Biochemist: The target is a Mor transcription activator family protein from Spirochaetales, possibly just one domain of it.

Target sequence: MAELNLINEMLTSASVRLGKGEEGTAVKGIRSICKYFGGQMIFLPKFKIDGSETVEELRGVLADAVGDGAAEQILEVLMAQFGGVPLYIPQECRAFRDEVAKEIYERYDGTKETRGDLCREYKMSFSQIYRLYHRAIELKEDALQYKLFDDFNER

Starting minibinder: DDDDDDEEYEEFEREFERLLERASRRGSIDERQREQLRETFRQMREDGASSEHYKKLFEWIRRRYGQ

The predicted pose of the binder on its target:
Amino acid sequence: MAELNLINEMLTSASVRLGKGEEGTAVKGIRSICKYFGGQMIFLPKFKIDGSETVEELRGVLADAVGDGAAEQILEVLMAQFGGVPLYIPQECRAFRDEVAKEIYERYDGTKETRGDLCREYKMSFSQIYRLYHRAIELKEDALQYKLFDDFNER
Amino acid sequence: DDDDDDEEYEEFEREFERLLERASRRGSIDERQREQLRETFRQMREDGASSEHYKKLFEWIRRRYGQ
Repeated sequence: MAELNLINEMLTSASVRLGKGEEGTAVKGIRSICKYFGGQMIFLPKFKIDGSETVEELRGVLADAVGDGAAEQILEVLMAQFGGVPLYIPQECRAFRDEVAKEIYERYDGTKETRGDLCREYKMSFSQIYRLYHRAIELKEDALQYKLFDDFNER
Repeated sequence: DDDDDDEEYEEFEREFERLLERASRRGSIDERQREQLRETFRQMREDGASSEHYKKLFEWIRRRYGQ
């Protein structure tokens, strides 16, 4: 899923805090953080403090993605586990590379207009869009190859 | 040239380690903070962060621990 150690740690911490069966909610929340803060360095306090614009913005981003209750739980664990020093939030296209690649593959129609829209929406260059498009083709081919092995082994 | 970019990253890494060593000598940084800053630095590398991001991180470290 995510290649980056920080993001994997955030996903794990959020999943544990939210409880069993809430892994999808953790993914939605952390992915929304990467979507809105990707490529930025942010600072979270270790404890709730009044007046932190970053904390309030993060709460809003999370709440839009997963609802107020889950957003507060995720925010609390992120501050406790990762607060007190600067955090670099990776871009969504790096942290959730395969998911983004599949979305680009489904949307890209070969036109410059769509490529431009994708670049703006994902905050990527044309070269990055192109690489992710081909990444999705690789993932599709790998899945087919794996399926052929499963069929063979069942005989 | 790609070799020049690799040397620039190695220079950033050396400066990062110097800053952390200096903060440790002053006793102003604890082990957990050091580990988290190393993770931030690693994530910046993996994401292809710009030289400006590295300079901002170094400035923050100097301000926070380098006094």

Structural biologist: Nothing here is measured; every structure and every effect on binding is a computed prediction.

Biochemist: With R32L in the binder, is binding tightened or loosened?

Structural biologist: Seemingly neither, going by the prediction. Arg32, in the binder's second helix, hydrogen-bonds to the backbone of target Gln81 but sits near the like-charged target Lys46. Leucine makes no lasting contact, so losing the bond and relieving the repulsion may cancel out. The starting design remains the baseline.

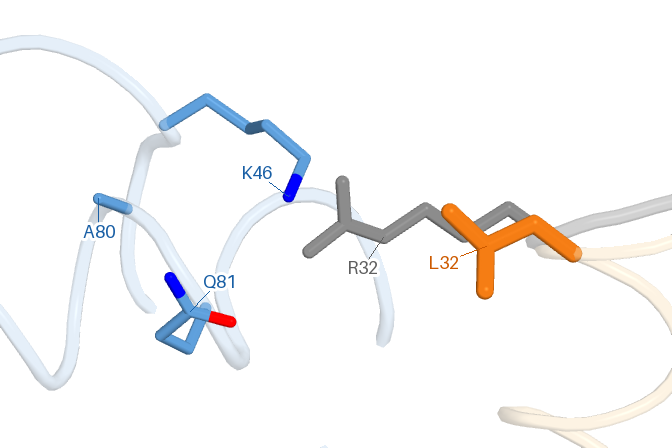
R32L beside target Lys46, Ala80 and Gln81, with the old side chain gray, the new one orange and target residues blue. Throughout, dashed lines are the polar contacts of just the one model drawn; the discussion ignores those that don't recur across predictions.

Biochemist: Characterise the effect of L37F.

Structural biologist: Unfavourable: predicted binding suffers. Leu37, also in helix 2, rests against target Val85. With phenylalanine the binder has no reliable placement, so I can only infer that a larger, rigid ring fits this spot poorly. Leucine stays.

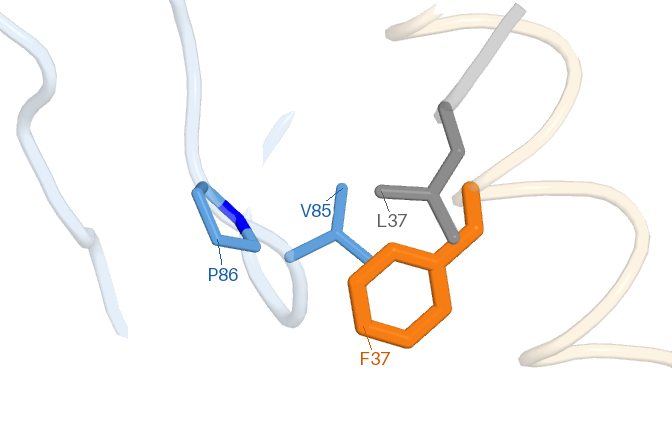
L37F with target Val85 and Pro86.

Biochemist: Does W60I reduce affinity?

Structural biologist: Yes, predicted affinity decreases. From helix 3, the binder's Trp60 covers a hydrophobic patch formed by target Phe43, Val85 and Pro86. Isoleucine is nonpolar too, but probably too small to span it, and the modelled complex becomes uncertain.

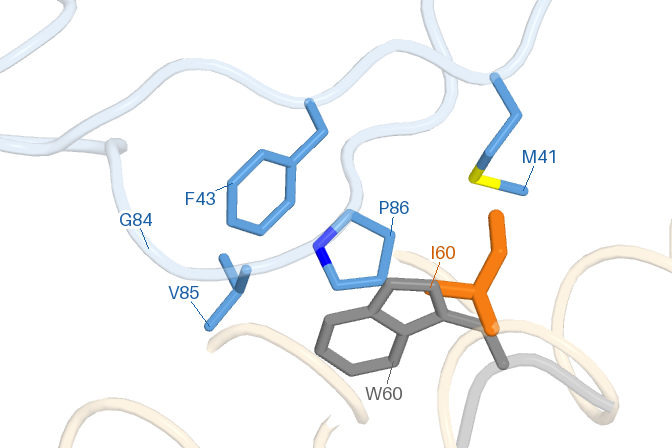
W60I among target Met41, Phe43, Gly84, Val85 and Pro86.

Biochemist: Could you tell me whether Q36F tends to improve or spoil binding?

Structural biologist: It is predicted to spoil it badly. The binder's Gln36, in helix 2, hydrogen-bonds to the backbone of target Gln81 and lies against target Val85. Phenylalanine cannot make that bond and adds bulk, but with no trustworthy structure for the variant, I can't say whether either is responsible.

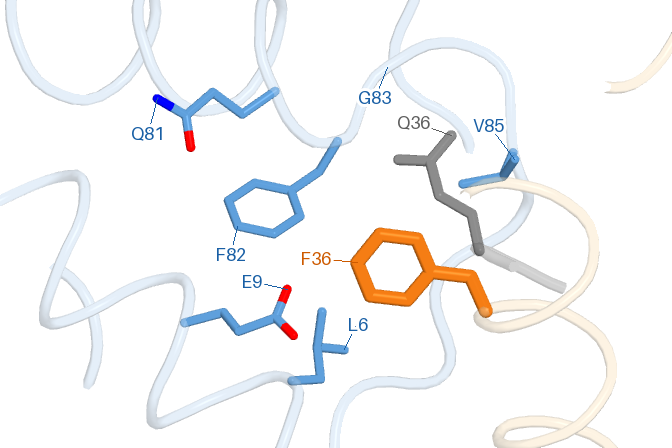
Q36F near target Leu6, Gln81, Phe82 and Val85.

Biochemist: After Q43I, does the binder bind more or less avidly?

Structural biologist: Apparently neither; computed binding looks unchanged. Gln43, further along helix 2, touches target Leu6. Isoleucine keeps that contact and also reaches target Tyr88 and Pro90, yet the extra nonpolar contact brings no evident benefit. The baseline keeps glutamine.

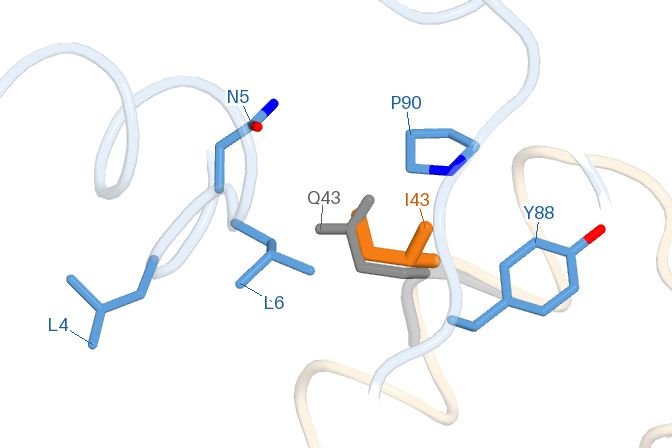
Q43I with target Leu6, Tyr88 and Pro90.

Biochemist: I'm worried L37S might wreck binding. Should I be?

Structural biologist: Yes, binding is predicted to worsen sharply, and no convincing docked arrangement emerges. Small, polar serine is a poor substitute for leucine against target Val85. Since phenylalanine also does harm, this position seems to need both hydrophobicity and the right shape.

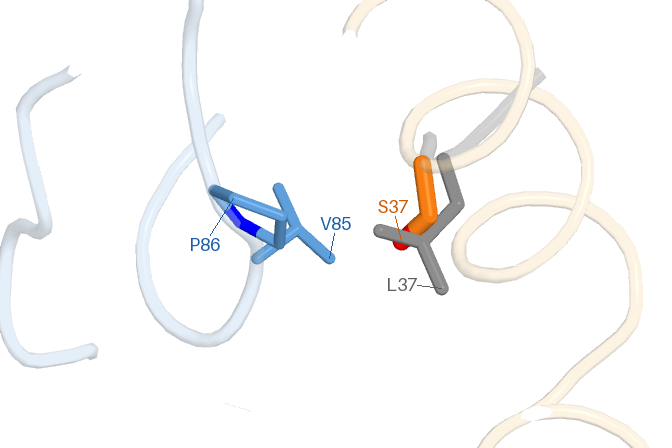
L37S beside target Val85 and Pro86.

Biochemist: Does W60N tighten or loosen binding?

Structural biologist: It loosens it greatly, by the look of the prediction, and leaves the binder's position unresolved. Asparagine offers a short polar amide where tryptophan lays a broad ring on target Phe43, Val85 and Pro86. It fares worse than isoleucine, plausibly because it gives up nonpolar character as well as size.

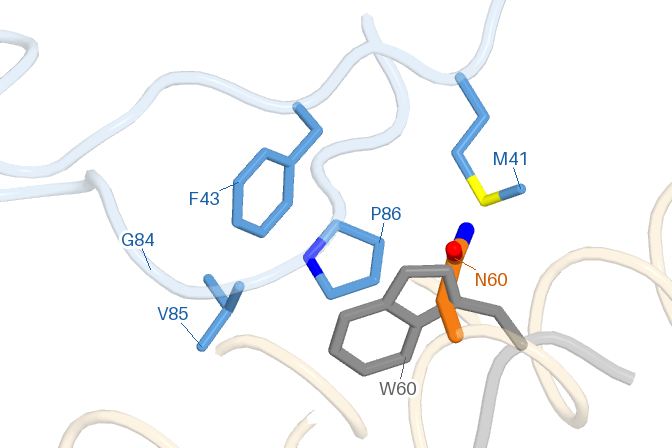
W60N with target Met41, Phe43, Val85 and Pro86.

Biochemist: How would you characterise R32D?

Structural biologist: Neutral: modelled binding is essentially unaltered. Reversing the charge might seem to suit target Lys46, but the short aspartate finds no stable partner, and the bond to target Gln81 goes. As with leucine, the starting design appears indifferent, so arginine stays.

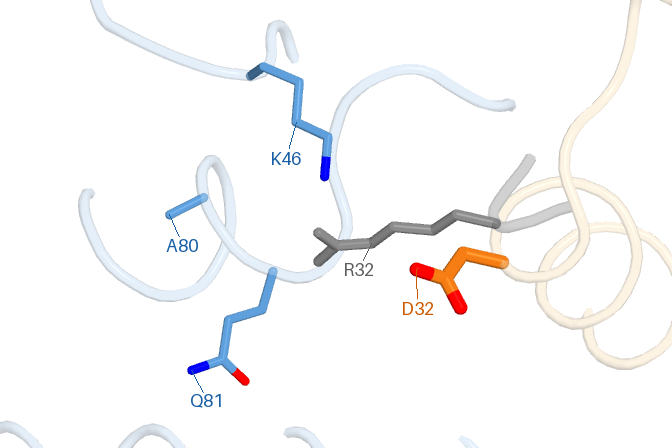
R32D near target Lys46, Ala80 and Gln81.

Biochemist: Does E13R lower affinity?

Structural biologist: No, predicted affinity seems steady. Position 13 is in the binder's first helix, where neither glutamate nor arginine engages the target consistently. The charge there seems to matter little, and the baseline stands.

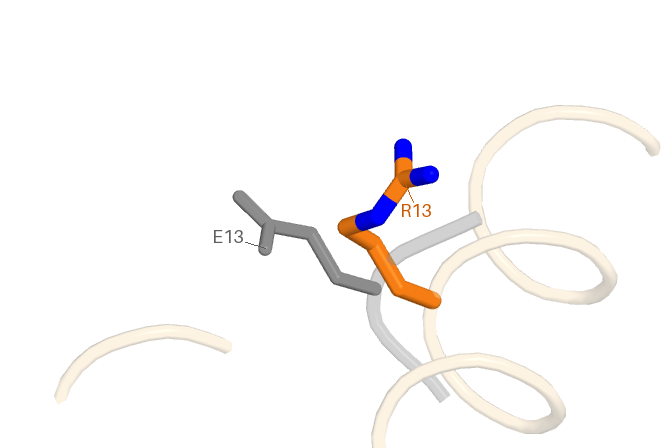
E13R, with no target residue close enough to draw.

Biochemist: I'd like to know whether W60Y improves or spoils binding.

Structural biologist: It tends to spoil it in the prediction, with no dependable binding mode. Tyrosine is aromatic, but its single ring and hydroxyl presumably cover target Phe43, Val85 and Pro86 less well than tryptophan's fused rings. Aromaticity alone doesn't appear sufficient.

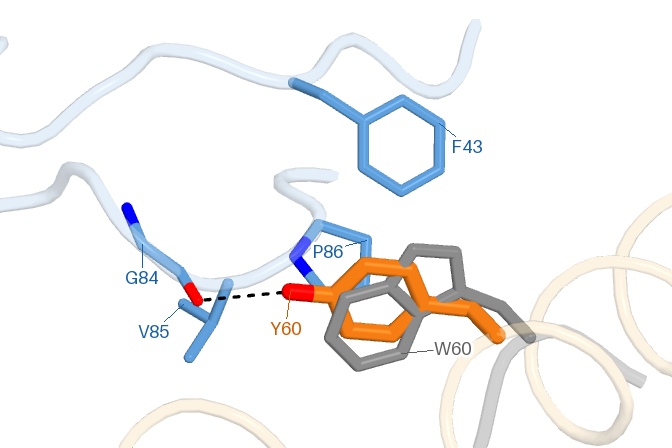
W60Y against target Phe43, Gly84, Val85 and Pro86.

Biochemist: With Q43E, is binding more or less avid?

Structural biologist: Much more avid, the prediction says. Glutamate retains glutamine's contact with target Leu6 and adds a hydrogen bond to that residue's backbone, packing against target Tyr88 and a salt bridge with target Arg94. Isoleucine also reaches Tyr88 without benefit, so the gain probably comes from the carboxylate linking the target's N-terminal helix to Arg94. This variant becomes the baseline.

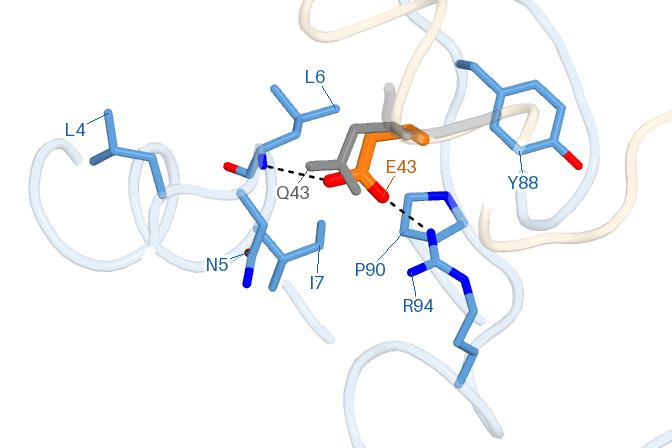
Q43E among target Leu6, Tyr88, Pro90 and Arg94.

Biochemist: Should I worry about adding Q36Y to that?

Structural biologist: No, it seems to leave predicted binding alone. In this baseline, Gln36 hydrogen-bonds to the backbones of target Gln81 and Phe82 and touches Val85. Tyrosine instead packs against target Leu6, Phe82 and Val85 and bonds to the backbone of Pro86.

Elsewhere, binder Glu39 gains contacts with target Asn5, and binder Met44 with target Met41, while binder Arg32 loses target Gln81 and binder Gln33 and Leu37 lose target Val85. It looks like an even trade, and glutamine stays. So a ring can fit here, though the phenylalanine variant lacks Glu43 and isn't directly comparable.

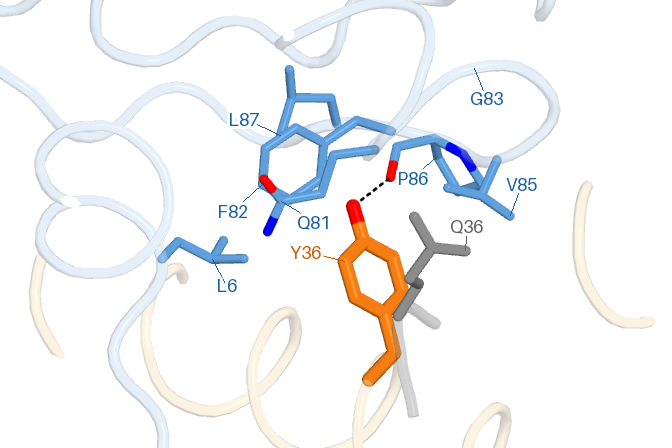
Q36Y with target Leu6, Gln81, Phe82, Val85 and Pro86.

Biochemist: Is binding tightened or loosened by Y65W?

Structural biologist: Loosened, according to the model. Tyr65, late in the binder's third helix, only grazes target Val85, as does tryptophan. Binder Glu39 picks up a contact with target Asn5, but the contacts don't explain the decline. Tyrosine is retained.

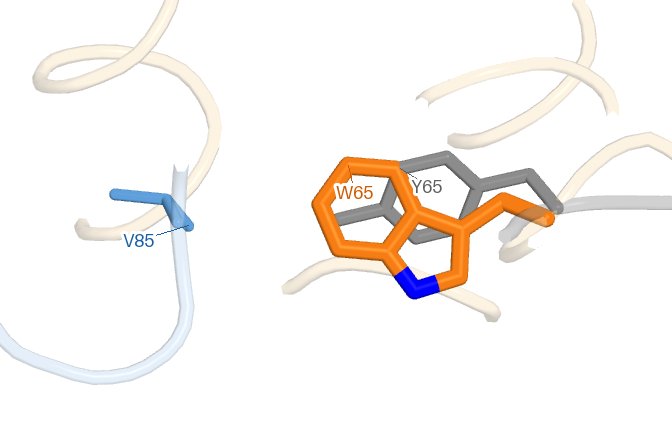
Y65W near target Val85.

Biochemist: Characterise T40L for me.

Structural biologist: Strongly unfavourable: predicted binding suffers, and the complex can't be modelled with confidence. The binder's Thr40, midway along helix 2, hydrogen-bonds to the backbone of target Pro86. Leucine has no hydroxyl and takes more room, so it may both break that bond and crowd the adjoining target strand.

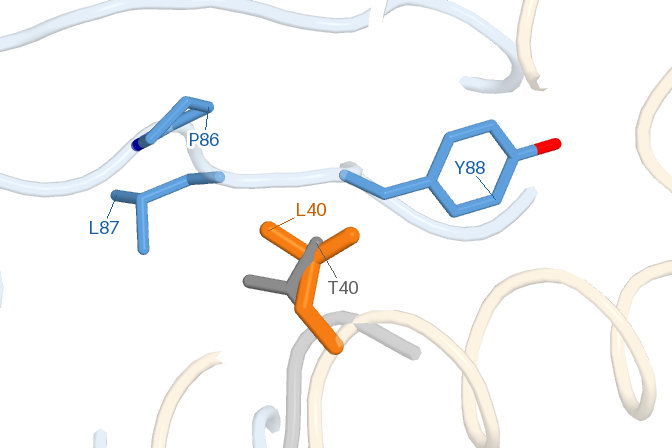
T40L beside target Pro86, Leu87 and Tyr88.

Biochemist: Does D47P reduce affinity?

Structural biologist: Yes, computed affinity falls steeply. Asp47, at the end of the binder's second helix, hydrogen-bonds to target Tyr88 and the backbone of Gln91, forms a salt bridge with Arg94, and nestles against all three and Pro90. Proline sustains none of this and may distort the helix. Binder Glu39 and Glu43 also lose target Leu6, with Glu43 shifting to target Leu4 and Asn5.

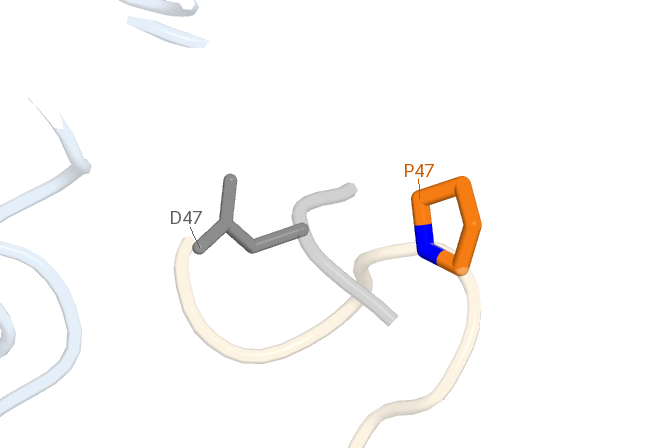
D47P, with the old binder laid onto the new pose and no target residue close enough to draw.

Biochemist: And would D47W tend to improve or spoil binding?

Structural biologist: It is expected to spoil it severely, and the binder finds no well-defined seat. Tryptophan is much larger than aspartate and has no charge to pair with target Arg94. Together with proline, it suggests that the aspartate's polar network is hard to replace, so Asp47 stays.

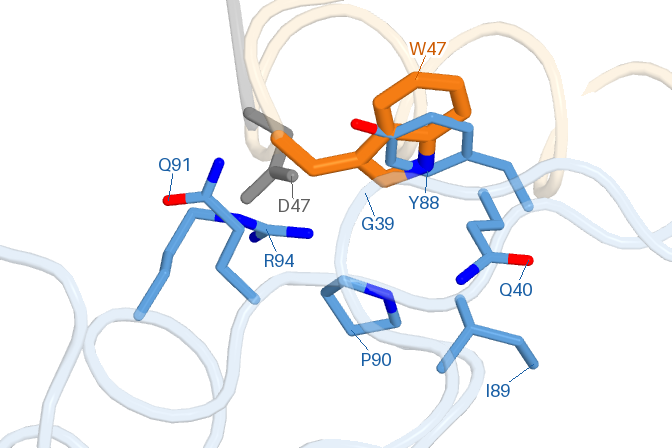
D47W, with the variant laid onto the earlier design's pose, near target Tyr88, Pro90, Gln91 and Arg94.

Biochemist: After Q36V, does the binder hold on more or less avidly?

Structural biologist: More avidly, the prediction suggests. Valine gives up glutamine's hydrogen bonds to target Gln81 and Phe82, and packs against Phe82 and Val85. Meanwhile binder Arg32 gains a salt bridge with target Glu9, and binder Thr40 a hydrogen bond to the backbone of target Tyr88. A compact nonpolar group may let the helix settle more snugly than glutamine or the aromatic rings do. Val36 joins Glu43 in the baseline.

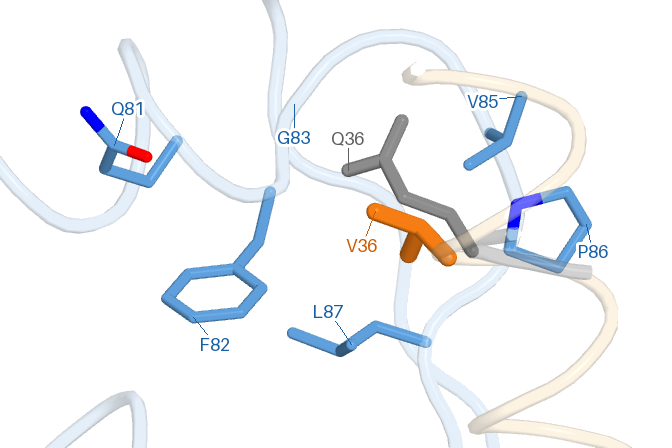
Q36V with target Gln81, Phe82, Val85 and Pro86.

Biochemist: Might Y65F wreck binding?

Structural biologist: No, predicted binding stays about the same. Like tyrosine, phenylalanine just brushes target Val85, so the hydroxyl seems dispensable. The baseline is unchanged.

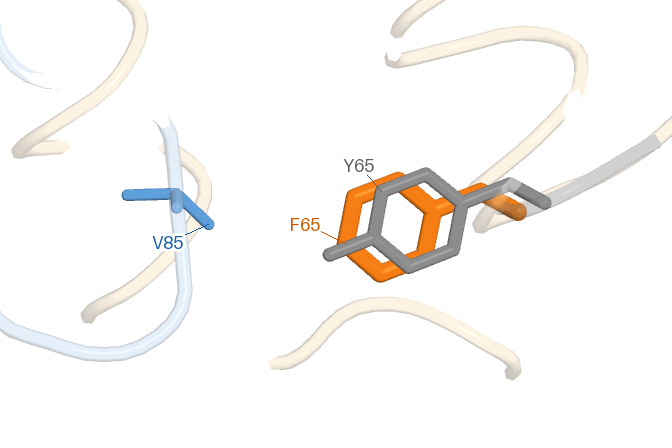
Y65F near target Val85.

Biochemist: Which design comes out best overall?

Structural biologist: The one carrying Q43E and Q36V. It is predicted to bind far better than the starting design, and its modelled interface is well defined.

Final sequence: DDDDDDEEYEEFEREFERLLERASRRGSIDERQREVLRETFREMREDGASSEHYKKLFEWIRRRYGQ

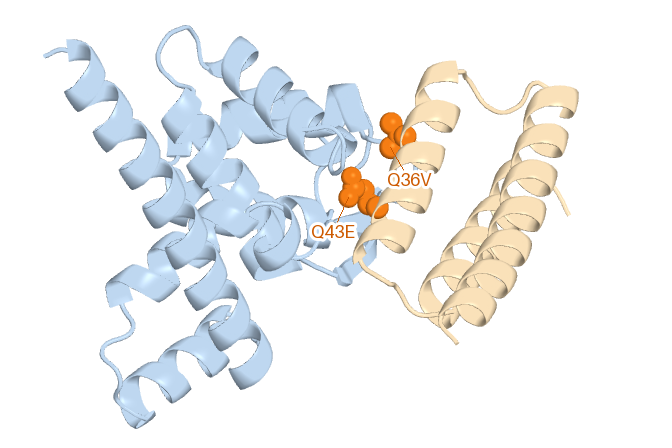
The whole final complex, target pale blue and binder pale orange, with the side chains changed by Q36V and Q43E as orange spheres.

Biochemist: What does this target want from a binder?

Structural biologist: The predictions favour nonpolar cover around target Val85 and Pro86: a compact valine at binder position 36, leucine at 37 and tryptophan's broad ring at 60. They also favour threonine at 40, bonding to the backbone of target Pro86 and Tyr88, and acidic side chains at 43 and 47, which share target Arg94 and anchor to the backbones of target Leu6 and Gln91, respectively.

Binder Met44, Ala49, His53 and Leu57 complete the packing around target Met41, Pro86 and Tyr88, though no variant tests them. Binder position 13 looks tolerant, as does 32 in the starting design, although Arg32's eventual salt bridge with target Glu9 may make it less so.

The predictions argue against shrinking Trp60, swapping Leu37 for a ring or a small polar group, putting leucine at 40, replacing Asp47 with proline or tryptophan, and using tryptophan at 65. Aromatic rings at 36 bring no predicted gain and can cost a great deal.